User: The target is a sensor histidine kinase NatK-like C-terminal domain-containing protein from Oscillospiraceae.

Target sequence: MSGNNIIDAVINCKAAEAETLSIPFQYSVELPHPIEIDQVDICAILSNQIDNAFEASQQLSDTTKRNVSVKIWVKNDSTLFFRVENYVDADPLISNPNLQTTKADSQELHGLGLQNIADTAKKYGGALRSSYQDHYFVSTAFVCLNPF

Starting binder: SKSLAEELLDLEVDVAELVQAEVRSGEAGISKAELARVLDRIYRAYDEAYAEGSPDAIQSLARKLARVLDEGLSNHPEAAERLKRALEEAVNQ

Here is the predicted structure of the unmutated complex.
């Protein structure tokens, strides 16, 4: 439906998993044209981001607060974004600032695939960024569609 | 409303896109190696500004990015100046 078969397959698979885990899951995919990103790399970014959000959601003591959303879009016909947000009780970046780094200096100590996501994005001239806003942890990966 | 981290990310991405557009135009003759080094330094500048976490983080990132452009594109001074002007506009918007 989004115009990318691999993104659709990952989203459908994760939506089915979210239902099994009783995690509310919303998604929006807006791709104005076909994208030329290796299928394995799309999975390495998007699947790992969503898996991390599901794991964090399963650790919430109040299960009625579970909420995960995915947004995928293109900016300026040149940059593809994967943003995954999940509800959290407190800012995880205060206790674990390594979630923000784009360098793998910490030897992937705290990442459930974070180093893999970041390394994959870097192949396409991009990066992985994390932030926190109003009880939501925001994981944003971006890649250049025409990197050189 | 945007968080500080989102504002920093927007600036980081805007500058990276501007640099890539300069390379694609071909007018300045910026090499792939030069582009890769500039992008890496842009991303490091983001990490430094984010780690500061101060109210001045946007201006700190902007100053670091201007330095990256001057140093990374020292062989292309007219392109560096165009990119710095675009950076100033992005920050002041």
């Amino acid at each position: 439906m989004s115009g990318n078969n691999i993104i659709d397959a990952v989203i459908n698979c994760k939506a089915a998993e979210a239902e099994t885990l009783s995690i509310p899951f919303q998604y929006s995919v807006e791709l104005p044209h076909p994208i030329e990103i290796d299928q394995v790399d799309i999975c390495a970014i998007l699947s790992n981001q969503i898996d991390n959000a599901f794991e964090a959601s399963q650790q919430l003591s109040d299960t009625t607060k579970r909420n995960v959303s995915v947004k995928i879009w293109v900016k300026n016909d040149s940059t593809l974004f994967f943003r995954v947000e999940n509800y959290v009780d407190a800012d995880p970046l205060i206790s674990n600032p390594n979630l923000q780094t784009t360098k793998a200096d910490s030897q992937e100590l705290h990442g459930l695939g974070l180093q893999n996501i970041a390394d994959t994005a870097k192949k396409y001239g991009g990066a992985l960024r994390s932030s926190y806003q109003d009880h939501y942890f925001v994981s944003t990966a971006f890649v250049c569609l025409n990197p050189f | 409303s945007k968080s500080l981290a989102e504002e920093l990310l927007d600036l980081e991405v805007d500058v990276a896109e501007l640099v890539q557009a300069e390379v694609r135009s071909g007018e300045a003759g910026i090499s792939k190696a030069e582009l890769a080094r500039v992008l890496d330094r842009i991303y490091r500048a983001y990490d430094e500004a984010y780690a500061e976490g101060s109210p001045d983080a946007i201006q700190s990132l902007a100053r670091k990015l201007a330095r990256v452009l001057d140093e990374g594109l020292s062989n292309h001074p007219e392109a560096a100046e165009r990119l710095k002007r675009a950076l100033e506009e992005a920050v002041n918007q």

Expert: All the structures and binding effects discussed here are computed, not measured.

User: What's the binding outcome of proline in place of the binder's Tyr46?

Expert: A predicted reduction. Tyr46, in the second helix, rests against the target's Arg129, which proline only grazes. Proline has no broad ring to lay along an arginine and lacks the backbone NH that a helix uses for hydrogen bonding, so lost packing and a strained helix may both contribute. The starting design remains the baseline.

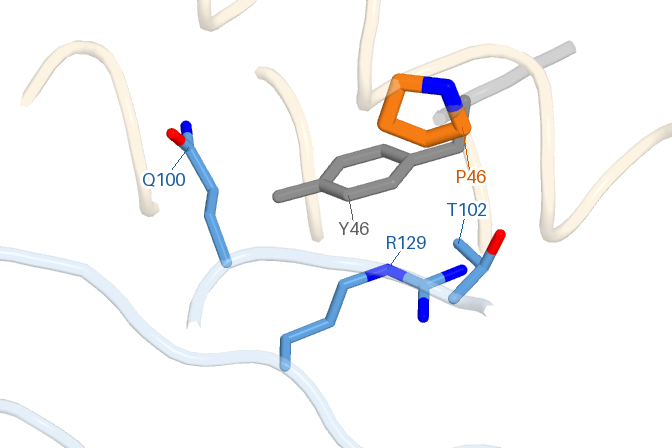
Proline in place of Tyr46 near the target's Gln100, Thr102 and Arg129, with the old side chain gray, the new one orange and target residues blue. Each close-up shows one of several predicted models, with close polar atoms joined by dashes; some don't hold up in repeat predictions, and the text doesn't count them.

User: With tryptophan in place of Asp10, does the binder hold the target more or less avidly?

Expert: Far less avidly, the predictions suggest. Asp10, in the first helix, only brushes the target's Lys75, yet with tryptophan there the model finds no reliable bound arrangement. So faint a contact hardly explains the loss, though the bulky ring may keep the helix from seating. The substitution is dropped.

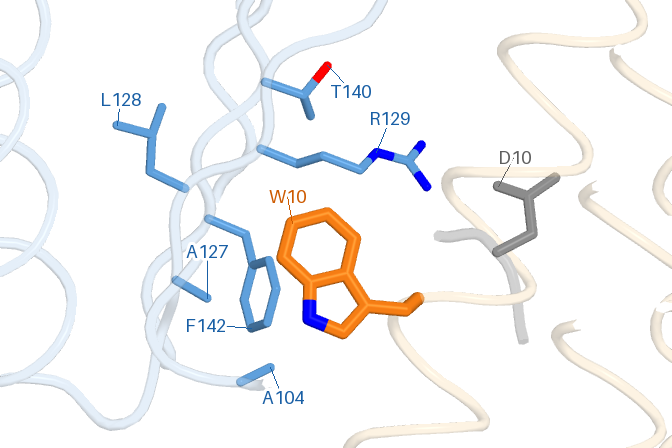
Tryptophan in place of Asp10, with the target's Ala127, Arg129, Thr140 and Phe142.

User: Predict the consequence for target engagement of leucine in place of Tyr50 and alanine in place of Ser74.

Expert: Probably stronger engagement. The contacts don't explain it. Tyr50, in the second helix, leans on the target's Gln100, whereas leucine has no steady partner in this design, and loop position 74 has none before or after. The binder's Leu39 also loses its packing on the target's Phe148. The gain could lie in the binder's own fold, but neither substitution can be credited alone. Both enter the baseline.

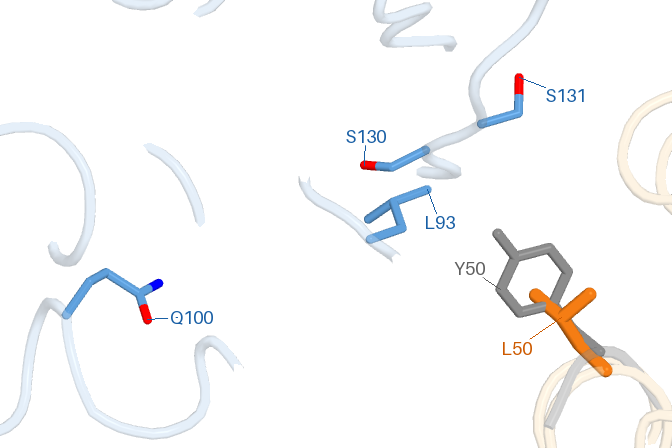
Leucine in place of Tyr50, with the target's Leu93, Gln100, Ser130 and Ser131.

User: What's the binding outcome of tyrosine in place of Leu9?

Expert: A reduction, as modelled. From the first helix, Leu9 packs against Arg129, Thr140 and Phe142 on the target's strands. Tyrosine keeps Arg129 and Thr140, hydrogen bonds to the threonine and reaches the target's Phe81, but gives up Phe142. Leucine's compact, nonpolar shape seems to fit this patch better than a long ring with a polar tip, and it stays.

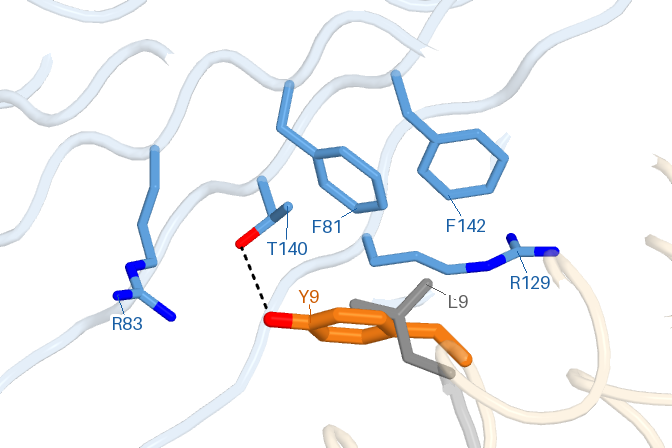
Tyrosine in place of Leu9, with the target's Phe81, Arg129, Thr140 and Phe142.

User: After phenylalanine in place of Tyr46, is binding more or less avid?

Expert: Much less avid, by prediction. Only the hydroxyl is removed, yet the ring now scarcely meets the target's Arg129, and new packing between the binder's Glu12 and the target's Phe142 doesn't compensate. Proline loosened the same arginine contact, so the whole tyrosine may be needed to maintain it. The contacts don't show why the hydroxyl matters so much. Tyr46 is kept.

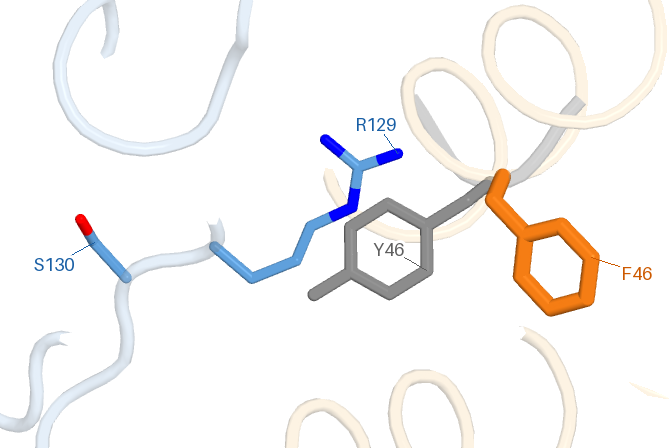
Phenylalanine in place of Tyr46, beside the target's Arg129 and Ser130.

User: Predict what tryptophan in place of Glu12 and serine in place of Val13 do to engagement.

Expert: Probably far weaker engagement. In the baseline's first helix, Glu12 forms a salt bridge with the target's Arg129, and Val13 nestles against its Phe81 and Phe142. With both replaced, no dependable complex emerges. Tryptophan cannot supply the negative charge, and small, polar serine is a poor cover for aromatic rings. Either could be responsible, and neither is carried forward.

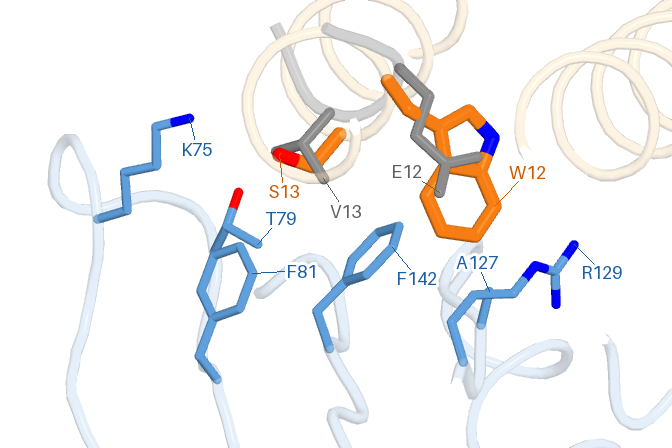
Tryptophan in place of Glu12 and serine in place of Val13, with the target's Phe81, Arg129 and Phe142.

User: What's the binding outcome of leucine in place of Glu17 and arginine in place of Gln20?

Expert: A large predicted reduction. Further along the first helix, Glu17 hydrogen bonds to the target's Asn76, Ser78 and Thr79, while Gln20 lies against its Cys144. The new design cannot be placed on the target with any confidence. Leucine's side chain makes no hydrogen bonds, and arginine brings length and charge to a fairly nonpolar spot, but their effects can't be separated. The baseline stands.

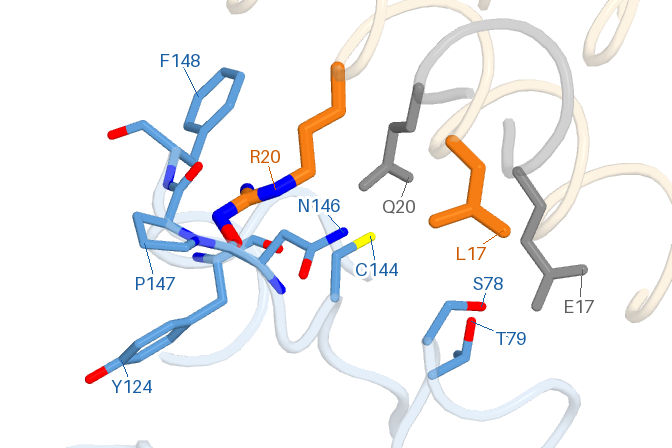
Leucine in place of Glu17 and arginine in place of Gln20, with the target's Ser78, Thr79, Cys144 and Pro147.

User: Given isoleucine in place of Gln20 and aspartate in place of Arg44, does it bind more or less avidly?

Expert: More avidly, the model indicates. Isoleucine keeps glutamine's contact with the target's Cys144 and extends it to Pro147, both suitable partners for a hydrocarbon side chain. In the second helix, Arg44 has no lasting target contact, whereas aspartate forms a salt bridge with the target's Lys103. The binder's Glu17, Val23 and Arg24 also gain packing on the target's Asn76, Phe148 and Pro147, respectively. Better nonpolar cover and the charge pairing may both help, in unknown shares. This design becomes the baseline.

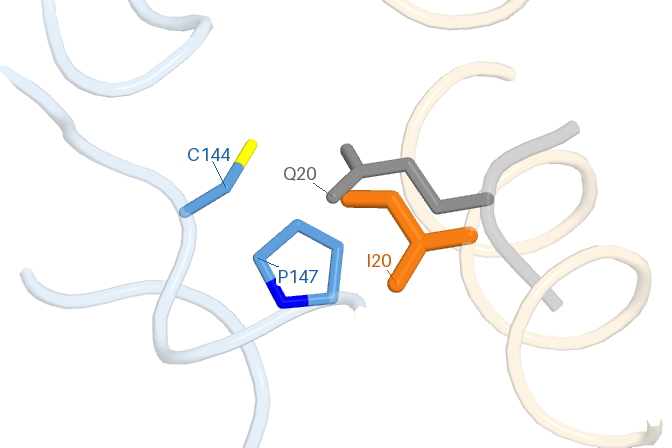
Isoleucine in place of Gln20, with the target's Cys144 and Pro147.

User: Predict the consequence of tyrosine in place of both Glu17 and Arg24.

Expert: Probably much weaker engagement. Tyr17 rests on the target's Ser78 without glutamate's hydrogen bonds. Arg24, also in the first helix, packs on the target's Ser78 and Pro147 and hydrogen bonds to the backbone of its Leu145 and Asn146, while Tyr24 just skims Asn146 and Pro147. The binder's Ile20 and Val23 lose Pro147 and Phe148, and its Ser1 loses a backbone hydrogen bond to the target's Gln133.

A new salt bridge from the binder's Asp10 to the target's Lys75 is not enough. The hold on the target's C-terminal loop appears to loosen, though neither tyrosine can be singled out. Both are discarded.

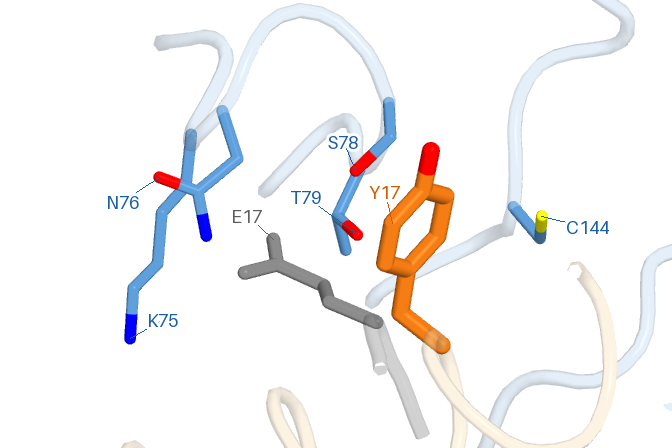
Tyrosine in place of Glu17, with the target's Lys75, Asn76, Ser78 and Thr79.

User: What's the binding outcome of alanine in place of Glu6 and phenylalanine in place of Tyr43?

Expert: A steep reduction is expected. Glu6, early in the first helix, lightly touches the target's Arg83, Ser131, Gln133 and Val138. Tyr43, in the second, lies across its Gly125, Gly126, Ala127 and Phe142, with hydrogen bonds to the Gly125 backbone and to Arg129, the latter involving backbone too. After the substitutions, the binder has no convincing position on the target. Losing tyrosine's hydroxyl is a plausible cause, but losing Glu6 may count as well. Both original residues stay.

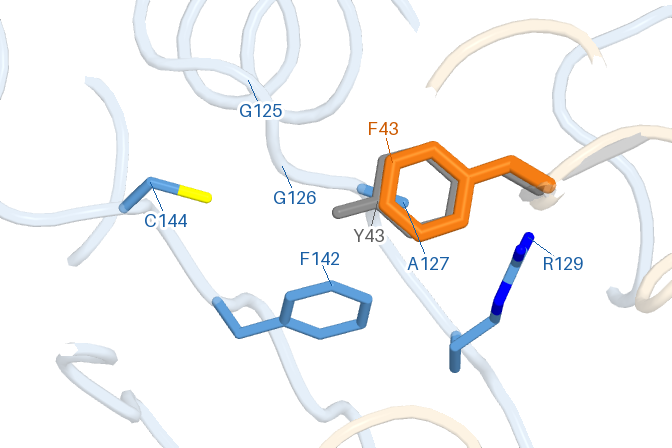
Phenylalanine in place of Tyr43, laid onto the earlier design's pose, with the target's Gly125, Gly126, Ala127, Arg129 and Phe142.

User: After glutamate in place of Asp14 and tyrosine in place of Glu17, does the binder bind more or less avidly?

Expert: Apparently neither; predicted binding is about the same. Asp14, in the first helix, has a salt bridge with the target's Lys75, whereas the longer glutamate only glances off its Asn76. Tyr17 packs on Asn76 and again lacks Glu17's hydrogen bonds. These polar contacts therefore look dispensable here. That points toward Arg24 as the costlier loss in the design with tyrosine at 17 and 24, although position 14 differs too. The baseline is unchanged.

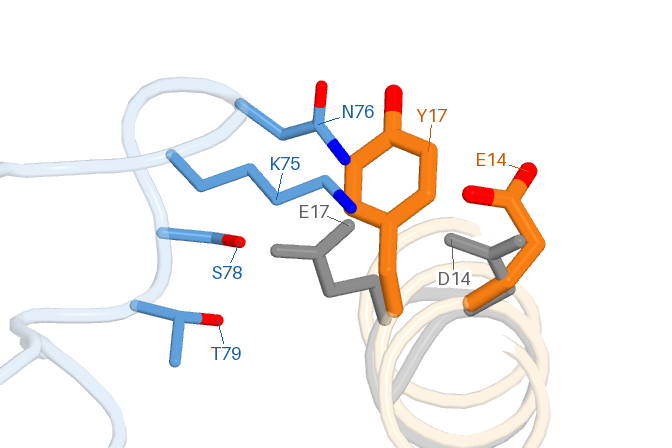
Tyrosine in place of Glu17 and glutamate in place of Asp14, with the target's Lys75, Asn76, Ser78 and Thr79.

User: Predict the effect on engagement of aspartate in place of Glu17 and phenylalanine in place of Tyr43.

Expert: Probably far weaker engagement. Aspartate preserves glutamate's contacts with the target's Lys75, Asn76, Ser78 and Thr79. Phenylalanine, however, leaves the target's Gly125 and Gly126, loses tyrosine's hydrogen bonds and packs on Thr102, Ala127, Arg129 and Phe142. The binder's Leu9 slips off Arg129 and Thr140, and its Ser1 lets go of Gln133. Both designs with Phe43 fare badly, suggesting that the hydroxyl anchors the ring at the Gly125 backbone, although neither tests this alone. The pair is dropped.

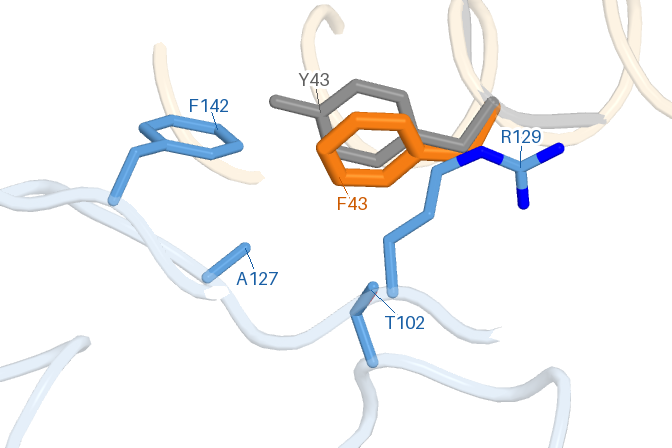
Phenylalanine in place of Tyr43, with the old binder laid onto the new pose beside the target's Thr102, Ala127, Arg129 and Phe142.

User: What's the binding outcome of glutamate in place of Gln59?

Expert: A predicted improvement. Position 59, in the third helix, has no steady contact with the target either way, and the binder's Arg24 even loses its hydrogen bond to the backbone of the target's Asn146. The contacts thus offer no explanation. The added negative charge might steady the binder or suit the target's basic residues from a distance, but that is conjecture. Glu59 joins the baseline.

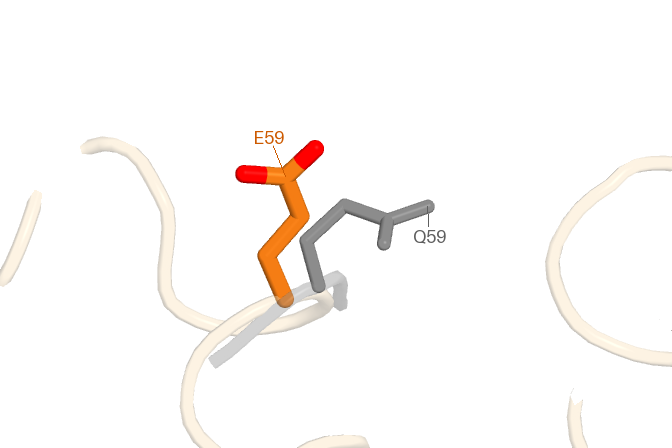
Glutamate in place of Gln59, with no target residue near enough to be drawn.

User: With tyrosine in place of Leu9 and asparagine in place of Leu39, is binding more or less avid?

Expert: Far less avid, according to the predictions. Tyr9 again keeps the target's Arg129 and Thr140 but misses Phe142. Leu39, in the second helix, now sits against the target's Gly125, which the more polar asparagine hardly reaches. The binder's Glu6 gains packing on the target's Ser131 but loses a salt bridge with Arg83. Its Leu35 leaves the target's Pro147, and its Tyr43 loses the hydrogen bond with Arg129. Tyr9 alone costs less on an earlier baseline, so asparagine probably adds to the damage. Both leucines are retained.

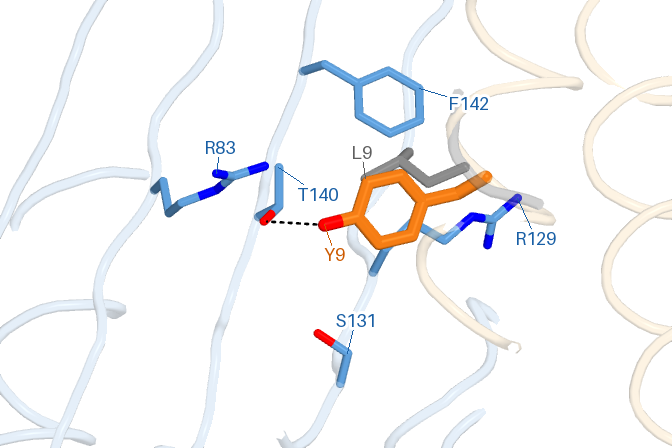
Tyrosine in place of Leu9, with the target's Arg83, Arg129, Ser131, Thr140 and Phe142.

User: Predict the consequence of arginine in place of Glu12.

Expert: Probably much weaker engagement. Glu12 pairs with the target's Arg129, and with arginine there no trustworthy binding mode is found. The substitution removes a salt bridge and sets like charges close together. Since the design with tryptophan here also fares very badly, the negative charge is likely important. Glu12 stays.

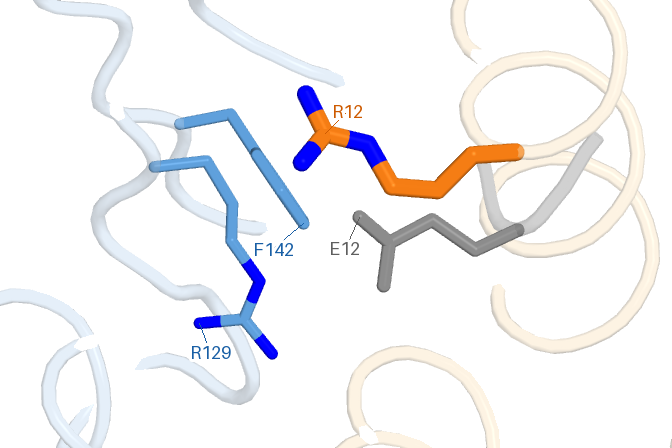
Arginine in place of Glu12, with the target's Arg129 and Phe142.

User: Which design is best overall, and what does this target want from a binder?

Expert: The best is the baseline carrying Ile20, Asp44, Leu50, Glu59 and Ala74. It is predicted to bind far better than the starting design, with a confidently modelled interface.

Its sequence: SKSLAEELLDLEVDVAELVIAEVRSGEAGISKAELARVLDRIYDAYDEALAEGSPDAIESLARKLARVLDEGLANHPEAAERLKRALEEAVNQ

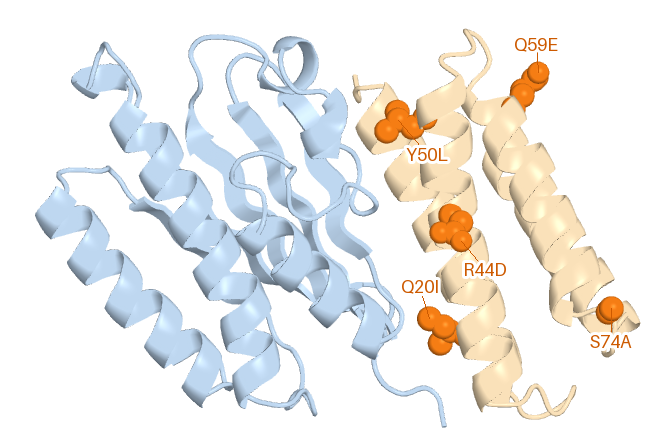
The whole final complex, with the target pale blue, the binder pale orange and side chains that differ from the start as orange spheres.

The predictions favor acidic and aromatic partners around the target's Arg129. The binder's Glu12 and Asp47 form salt bridges with it and Tyr46 packs against it, while Tyr43 reaches the nearby Gly125 backbone. They also favor compact nonpolar side chains on the target's strands, with the binder's Leu9 and Val13 covering the patch around Phe81, Thr140 and Phe142, and Leu39 beside Gly125.

At the target's C-terminal loop, the preferred design sets nonpolar Ile20, Val23 and Leu35 against Pro147 and its neighbors, supported by Arg24 and Lys32. Around the edges, the binder's acidic Glu6 and Asp44 pair with the target's Arg83 and Lys103. Its Asp14 and Glu17 meet the target's Lys75, though these positions tolerate some change. Leu50, which packs on the target's Gln100 in this model, belongs with Glu59 and Ala74 among changes whose benefit the contacts leave unexplained.

The predictions argue against tyrosine at binder position 9, tryptophan at 10, arginine at 12, and proline or phenylalanine at 46. On the less certain evidence of paired substitutions, they also discourage phenylalanine at 43, tyrosine at 24 and small polar residues at 13 or 39.